The target is a DUF2624 family protein from Oceanobacillus, or possibly one domain of it. Its sequence: MSVILKEIIKNKMKQLRKEELLYYSNQYGITLTETEAKHILKYIHENDFDIFSLQEIDKLHKKIAEITNHATANKAKNLFLQIITAYGLENYFQ

The binder is a nanobody, with binding loops CDR1, CDR2 and CDR3. Its starting sequence: QVQLVETGGGLVQPGGSLRLSCTASGFTFSTRLTTWYRQAPGKQRELVAVIFPFDGDTNYTDSVRGRFTISRDNTKNMVYLQMNSLKPEDTAVYYCNVFPDNSWGQGTQVTVSS

Predicted structure:
């Protein structure tokens, strides 16, 4: 994955809307309330989140658990890990 | 397995236009981050354009912005790259790619020459 594409994806994450988060999460079988989605987005936007940093992904997982519950956070983490492993993408994350 | 096929390349004069097509089997483009890359002889593969899953938002590298348009037709399950105002420096093999599948085809050659 190119450096330019990583920056494009990071900027898309900064512009992610509540409606988009609810839509994407539902498509992957993860149900969020509007309030939960709002709080998750607040965390992502306020912390200059790097989706390609494993440390920041771990912090986001813990934050999702605080906002929602451990079951929802674990679903999100397991889906993320399954995607990375299934498609051999470990080299894109640091 | 996901397989991608790029078509629509050819020889064109500077200022001309081409439309590239990307077809795939085994998935729906509407659920994938889709990119066009290009590789000129002796150079590294570089990003050209991206279209995001679901909302279809797009982005471009600066060298093609305003000249190239990436689009997706969900009813035909196809992704396109419309290339206008072509320049000799656009000469390359063009590849489509989908995240997270990360499969590459043979590409399609675009040659811009007077």
């Amino acid at each position: 994955m190119s450096v330019i594409l990583k920056e494009i994806i990071k900027n898309k994450m900064k512009q992610l809307r509540k409606e988009e988060l609810l839509y994407y999460s539902n498509q992957y079988g993860i149900t969020l309330t509007e309030t939960e989605a709002k709080h998750i987005l607040k965390y992502i936007h306020e912390n200059d989140f790097d989706i390609f940093s494993l440390q920041e992904i771990d912090k986001l997982h813990k934050k999702i658990a605080e906002i929602t519950n451990h079951a929802t956070a674990n679903k999100a983490k397991n889906l993320f890990l399954q995607i990375i492993t299934a498609y051999g993408l470990e080299n894109y994350f640091q | 397995q996901v397989q991608l096929v790029e078509t629509g390349g050819g020889l064109v004069q500077p200022g001309g236009s081409l439309r590239l097509s990307c077809t795939a089997s085994g998935f729906t483009f509407s659920t994938r981050l889709t990119t066009w890359y290009r590789q000129a002889p002796g150079k590294q593969r570089e990003l050209v354009a991206v279209i995001f899953p679901f909302d279809g938002d797009t982005n471009y590298t600066d060298s093609v912005r305003g000249r190239f348009t990436i689009s997706r037709d969900n009813t035909k399950n196809m992704v396109y790259l419309q290339m206008n105002s072509l320049k000799p420096e656009d000469t390359a093999v063009y590849y489509c790619n989908v995240f997270p599948d990360n499969s590459w085809g043979q590409g399609t050659q675009v040659t811009v020459s007077s």

The site is mostly helical, mixing hydrophobic side chains such as the target's Ile8, Tyr24 and Tyr87 with charged ones such as its Lys12 and Glu20. All structures and binding changes here are computed predictions, not observations.

Numbering is sequential along each chain, not by an antibody scheme. Each step mutates the running best, initially the starting nanobody, which has no reliable modelled position on the target.

## Step 1

Q: Would Val50 to Trp, Phe54 to Ser and Asp57 to Glu set this binder back?

A: Yes, predicted binding worsens. CDR2 gains one ring and loses another, but neither version docks convincingly, so contacts cannot explain the result.

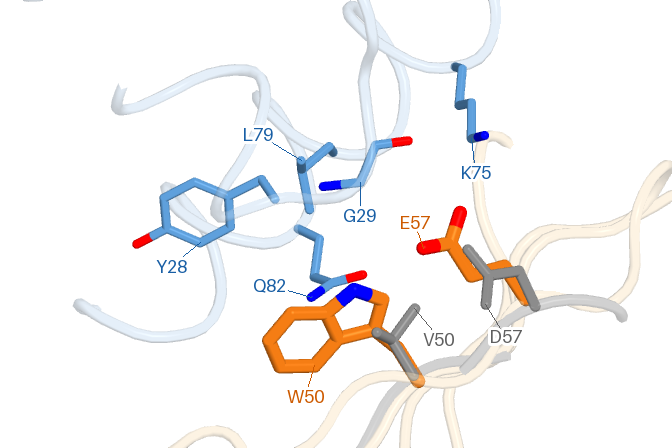
Val50 to Trp and Asp57 to Glu with target Tyr28, Lys75 and Gln82, showing old side chains gray, new ones orange and target residues blue. Here and below, any dashes link polar atoms that lie close in one sampled model; a bond that most other predictions lack is treated as absent in the text.

## Step 2

Q: Are Thr31 to Met and Thr35 to Arg expected to enhance or reduce affinity?

A: They are expected to reduce it. Two small CDR1 side chains become long ones, one positively charged, and the placement stays uncertain.

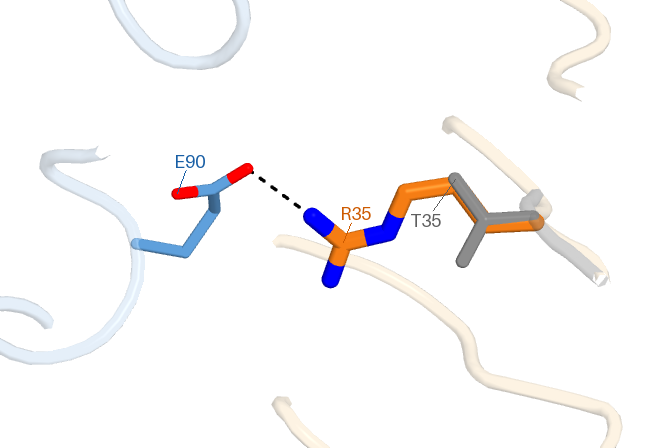
Thr35 to Arg with target Glu90.

## Step 3

Q: Do Phe52 to Tyr and Pro100 to Ala make the binder stickier?

A: No, it is predicted to be less sticky. Adding a hydroxyl to CDR2 and loosening the CDR3 backbone yields no dependable interface.

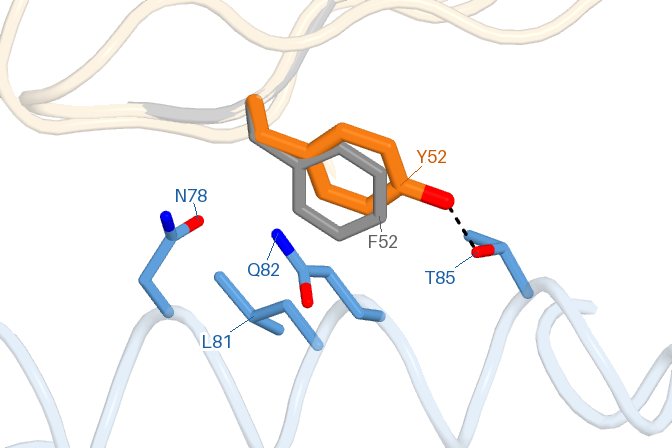
Phe52 to Tyr with target Asn78, Leu81 and Gln82.

## Step 4

Q: With Val50 to Thr, Pro53 to Met and Asn59 to Asp, would binding get stronger?

A: No, predicted binding weakens. CDR2 loses a rigid proline and gains a negative charge, with no trustworthy contacts to show which matters.

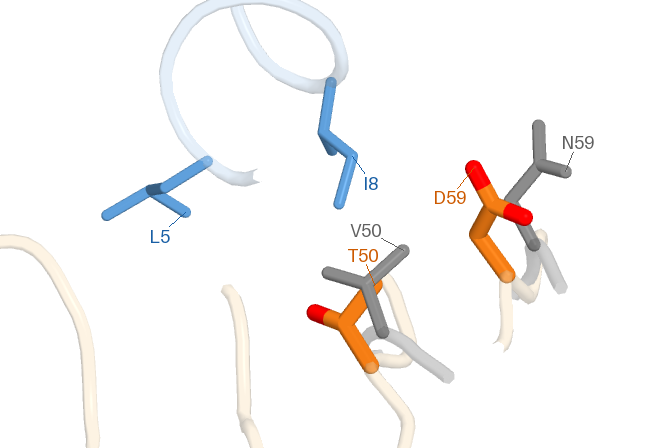
Val50 to Thr and Asn59 to Asp with target Leu5 and Ile8.

## Step 5

Q: Would Thr35 to Ile and Phe52 to Tyr be a move backward?

A: Yes, modelled binding worsens. Tyr52, now paired with a more hydrophobic CDR1 residue, again leaves the docking unresolved.

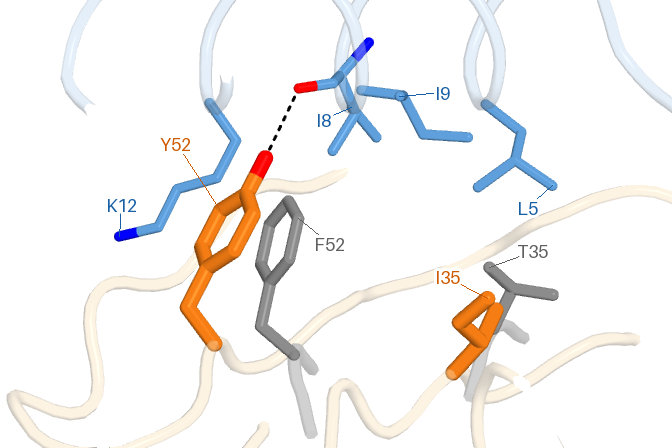
Phe52 to Tyr and Thr35 to Ile with target Ile8, Ile9 and Lys12.

## Step 6

Q: Should Phe52 to Leu and Asp55 to Gly raise or lower affinity?

A: They are expected to lower it. CDR2 sheds a ring and a charge without settling on the target.

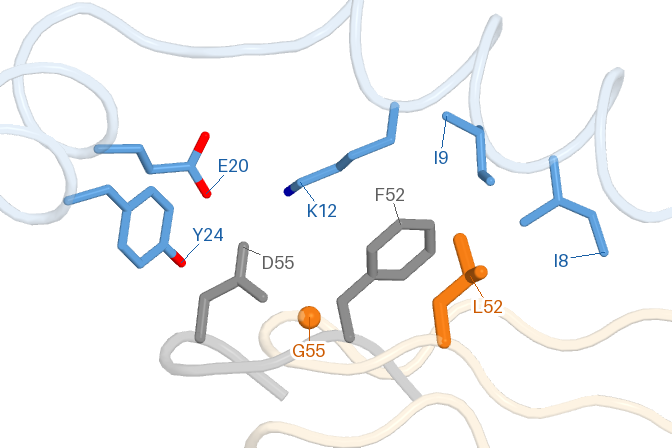
Phe52 to Leu and Asp55 to Gly with target Ile8, Lys12 and Glu20.

## Step 7

Q: Do Leu33 to Phe, Phe54 to Tyr and Phe99 to Leu add stickiness?

A: No, the prediction is less sticky. These conservative swaps, one in each loop, leave no reliable contacts to interpret.

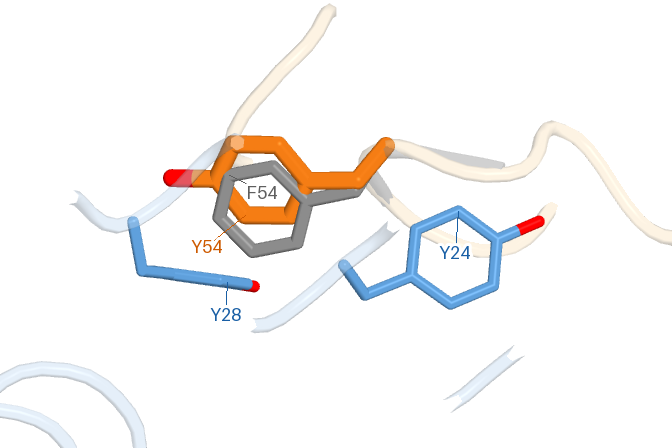
Phe54 to Tyr with target Tyr24 and Tyr28.

## Step 8

Q: If the binder carried Leu33 to Phe and Asp57 to Leu, would binding strengthen?

A: No, it is predicted to weaken. Extra hydrophobic surface on CDR1 and CDR2 finds no definite partner.

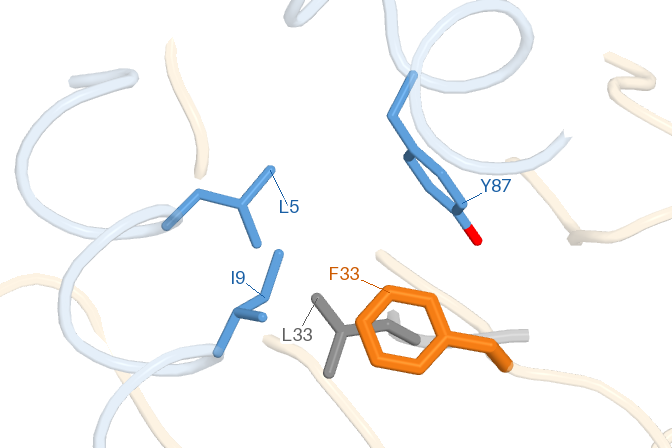
Leu33 to Phe with target Leu5, Ile9 and Tyr87.

## Step 9

Q: Would Phe52 to Trp, Phe54 to Val and Asp55 to Glu be a setback?

A: Yes, computed binding worsens. CDR2 redistributes its bulk and keeps its charge, and its placement remains doubtful.

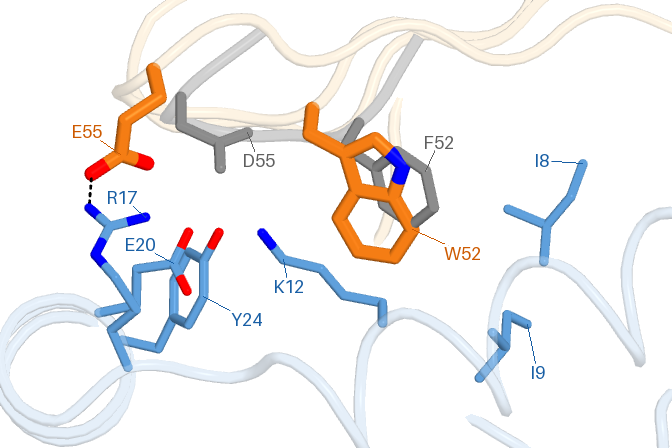
Asp55 to Glu and Phe52 to Trp with target Lys12, Arg17 and Glu20.

## Step 10

Q: Are Leu33 to Val, Phe54 to Met and Asp57 to Arg expected to enhance or reduce affinity?

A: The expectation is a reduction. CDR1 is trimmed and CDR2 loses a ring and reverses a charge, without a credible complex emerging.

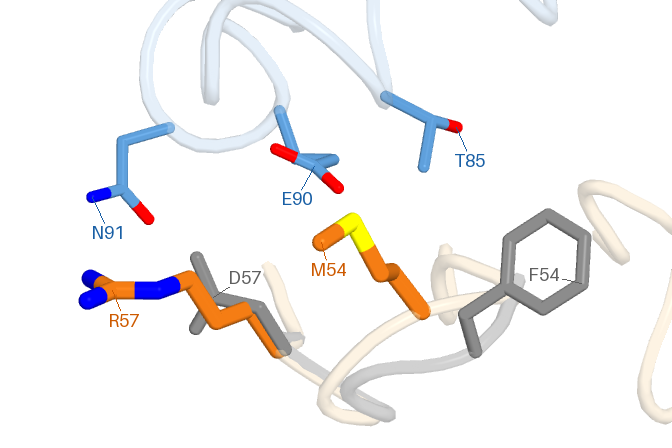
Phe54 to Met and Asp57 to Arg with target Thr85, Glu90 and Asn91.

## Step 11

Q: Do Thr35 to Val, Val50 to Met and Phe54 to Met make the binder stickier?

A: No, less sticky in the model. These hydrophobic replacements also fail to fix its position. As in every comparison so far, both structures are uncertain, so individual residues are hard to judge.

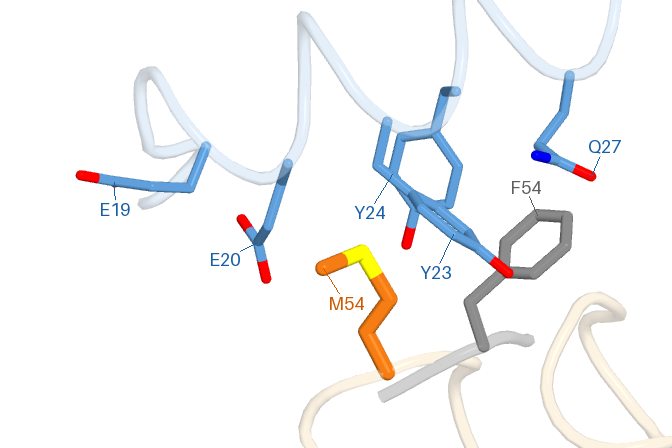
Phe54 to Met with target Tyr23, Tyr24 and Gln27.

## Step 12

Q: With Phe52 to Leu, Asp55 to Gly and Asp101 to Asn, would binding get stronger?

A: No, predicted binding stays about the same. Leu52 now rests against target Asn78 and Gln82, and Gly55 grazes that same Asn78. Only Asn101 in CDR3 distinguishes this from step 6, but it makes no lasting contact, so its effect may be indirect. The starting design remains the running best.

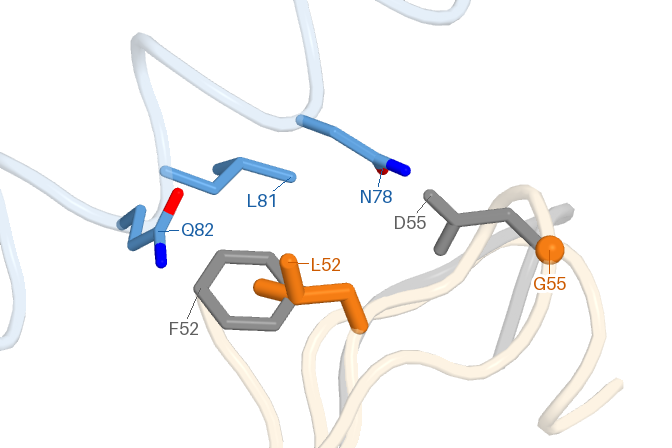
Phe52 to Leu and Asp55 to Gly with target Asn78, Leu81 and Gln82.

## Step 13

Q: Would Phe54 to Tyr, Asp55 to Phe and Phe99 to Gly be a move backward?

A: No, a move forward in predicted binding, and a defined interface appears. In CDR2, Tyr54 lies against target Tyr23, Tyr24 and Gln27, while Phe55 meets target Glu20 and Tyr23. In CDR3, Gly99 brushes target Ala86 and Tyr87.

A ring at 55 plausibly suits the tyrosines better than an aspartate, which the target's Glu20 could repel. No mutation earns sole credit, and Tyr54 did not suffice in step 7. All three carry forward.

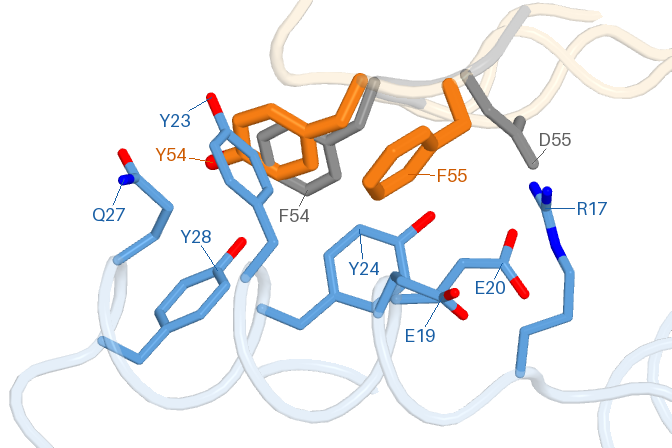
Asp55 to Phe and Phe54 to Tyr with target Glu20, Tyr23, Tyr24 and Gln27.

## Step 14

Q: Should Leu33 to Lys, Phe55 to Leu and Gly99 to Ala raise or lower affinity?

A: They are expected to lower it sharply, and the docking becomes unreliable. Leu33 had leaned on target Tyr87, a hydrophobic contact that may suit lysine poorly. Phe55 also gives up its ring beside target Tyr23, and position 99 gains a methyl, so the cause is ambiguous.

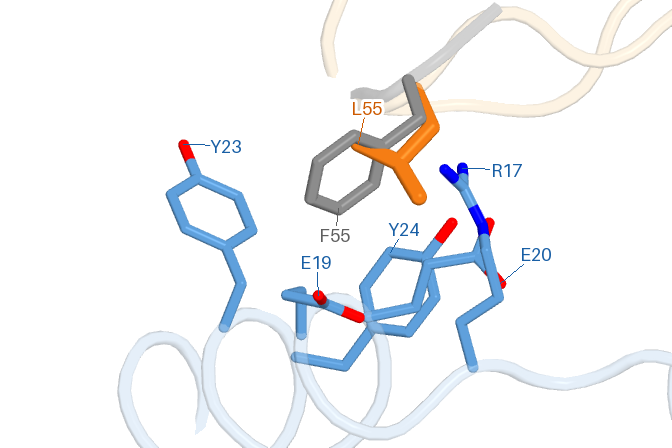
Phe55 to Leu with target Glu20, Tyr23 and Tyr24.

## Step 15

Q: Do Arg32 to Val and Gly99 to Phe make the binder stickier?

A: Yes, it is predicted to be stickier. The restored Phe99 reaches target Met1, whereas neither residue at CDR1 position 32 holds a steady contact. Leu33 shifts from target Tyr87 to Ile9, and Pro100 trades target Ala86 for Leu89. This rearranged hydrophobic packing may explain the gain. Both mutations join the running best.

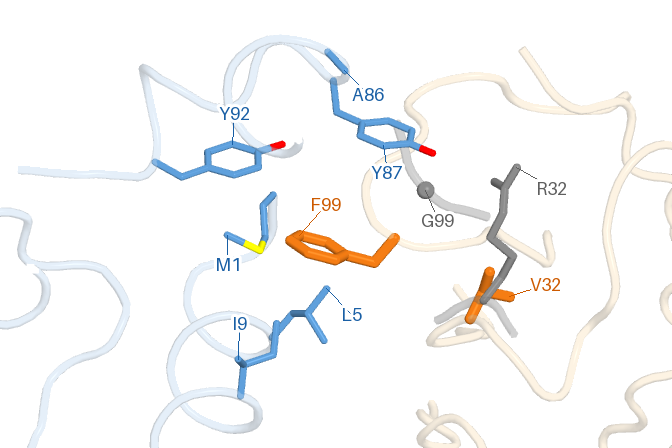
Gly99 to Phe and Arg32 to Val with target Met1, Ile9 and Tyr87.

## Step 16

Q: If the binder carried Phe99 to Gly, Pro100 to Gly and Asp101 to Gly, would binding strengthen?

A: Yes, predicted binding gets much stronger. Before, Phe99 touched target Met1, Pro100 sat against target Tyr87 and Leu89, and Asp101 had no steady partner. Now Gly99 only skims target Leu5 and Tyr87, but Gly100 and Gly101 each form a backbone-to-backbone hydrogen bond with that tyrosine. Val32 and Leu33 also close against it, with Leu33 adding a backbone hydrogen bond.

Glycine's flexibility and lack of a side chain probably let the main chains approach. The gain comes despite losing Val50's contact with target Ile8 and Asp57's salt bridge to target Arg17. All three glycines are kept.

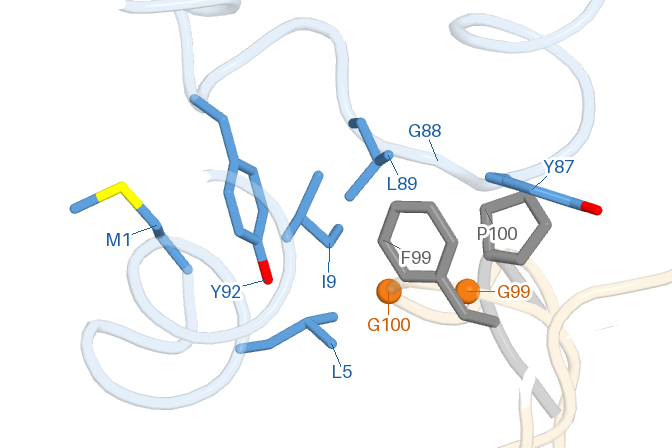
Pro100 to Gly and Phe99 to Gly with target Met1, Leu5, Tyr87 and Leu89.

## Step 17

Q: Would Leu33 to Gly, Tyr54 to Leu and Phe55 to Gly set the binder back?

A: Yes, predicted binding worsens greatly, and the binder loses its defined position. Leu33 had bridged target Ile9 and Tyr87, while the two rings covered target Glu20, Tyr23, Tyr24 and Gln27. Stripping bulk from both patches probably removes too much packing.

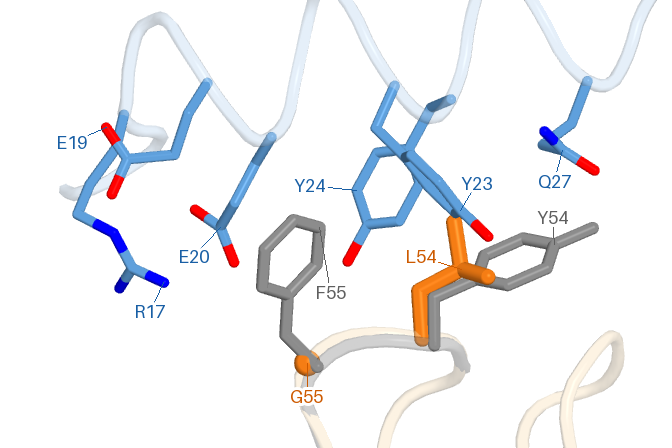
Tyr54 to Leu and Phe55 to Gly with target Glu20, Tyr23, Tyr24 and Gln27.

## Step 18

Q: Are Phe55 to Leu and Asn59 to Tyr expected to enhance or reduce affinity?

A: They are expected to reduce it greatly. Leu55 still touches target Glu20 and Tyr23 but misses Tyr24. Tyr59 meets target Ile8, as Asn59 did, and Tyr54 gains target Tyr28. The lost ring at 55 or added bulk at 59 could be responsible, though these modest contact changes do not fully explain the drop.

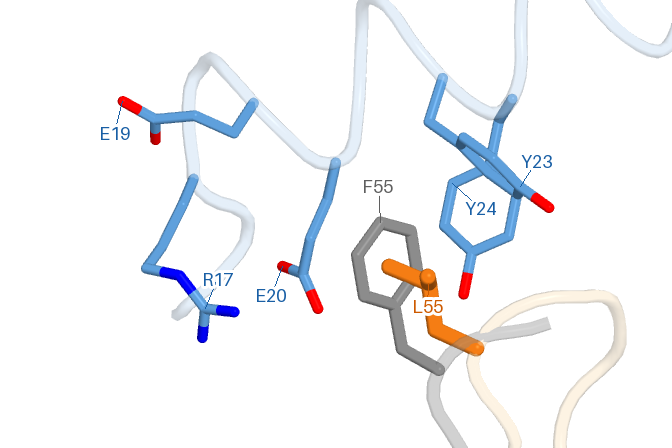
Phe55 to Leu with target Glu20, Tyr23 and Tyr24.

## The resulting design

The best design overall comes from step 16, with a confident modelled interface and far better predicted binding than the start. It carries Arg32 to Val, Phe54 to Tyr, Asp55 to Phe, and glycines replacing Phe99, Pro100 and Asp101.

Its sequence: QVQLVETGGGLVQPGGSLRLSCTASGFTFSTVLTTWYRQAPGKQRELVAVIFPYFGDTNYTDSVRGRFTISRDNTKNMVYLQMNSLKPEDTAVYYCNVGGGNSWGQGTQVTVSS

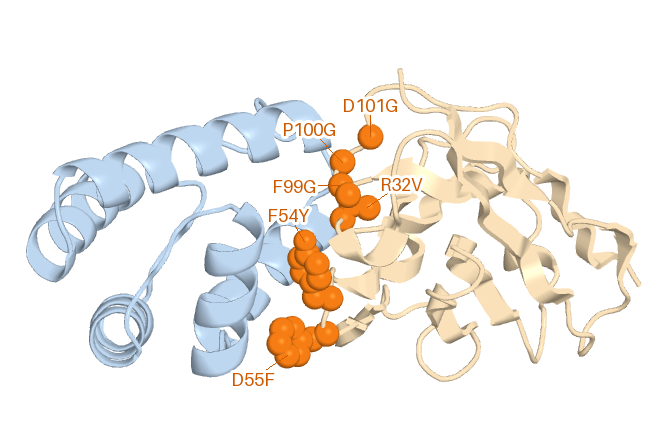
The final complex, with the target pale blue, the binder pale orange and side chains differing from the start as orange spheres.

## What this target wants

The predictions favor enclosing target Tyr87 with the binder's hydrophobic Val32, Leu33 and Val98, while a glycine run at 99 to 101 lets Gly100 and Gly101 bond to its backbone. The binder's Asn102 adds hydrogen bonds to the backbone of target Thr85 and Ala86.

They also favor aromatic rings at binder positions 54 and 55 against target Tyr23 and Tyr24, with Pro53's backbone bonded to the latter. Between these patches, the binder's framework Leu47 covers target Ile4 and Leu5, and its Phe52 and Asn59 meet target Ile8. Binder Asp57 forms a salt bridge with target Lys12, though it also sits near the like-charged Glu20.

The predictions argue against charging or removing the side chain at binder position 33, giving up the rings at 54 and 55, or restoring the original residues at 99 to 101 as a set. These mutations were all tried in combination, so the evidence is firmer for the pattern than for any single position.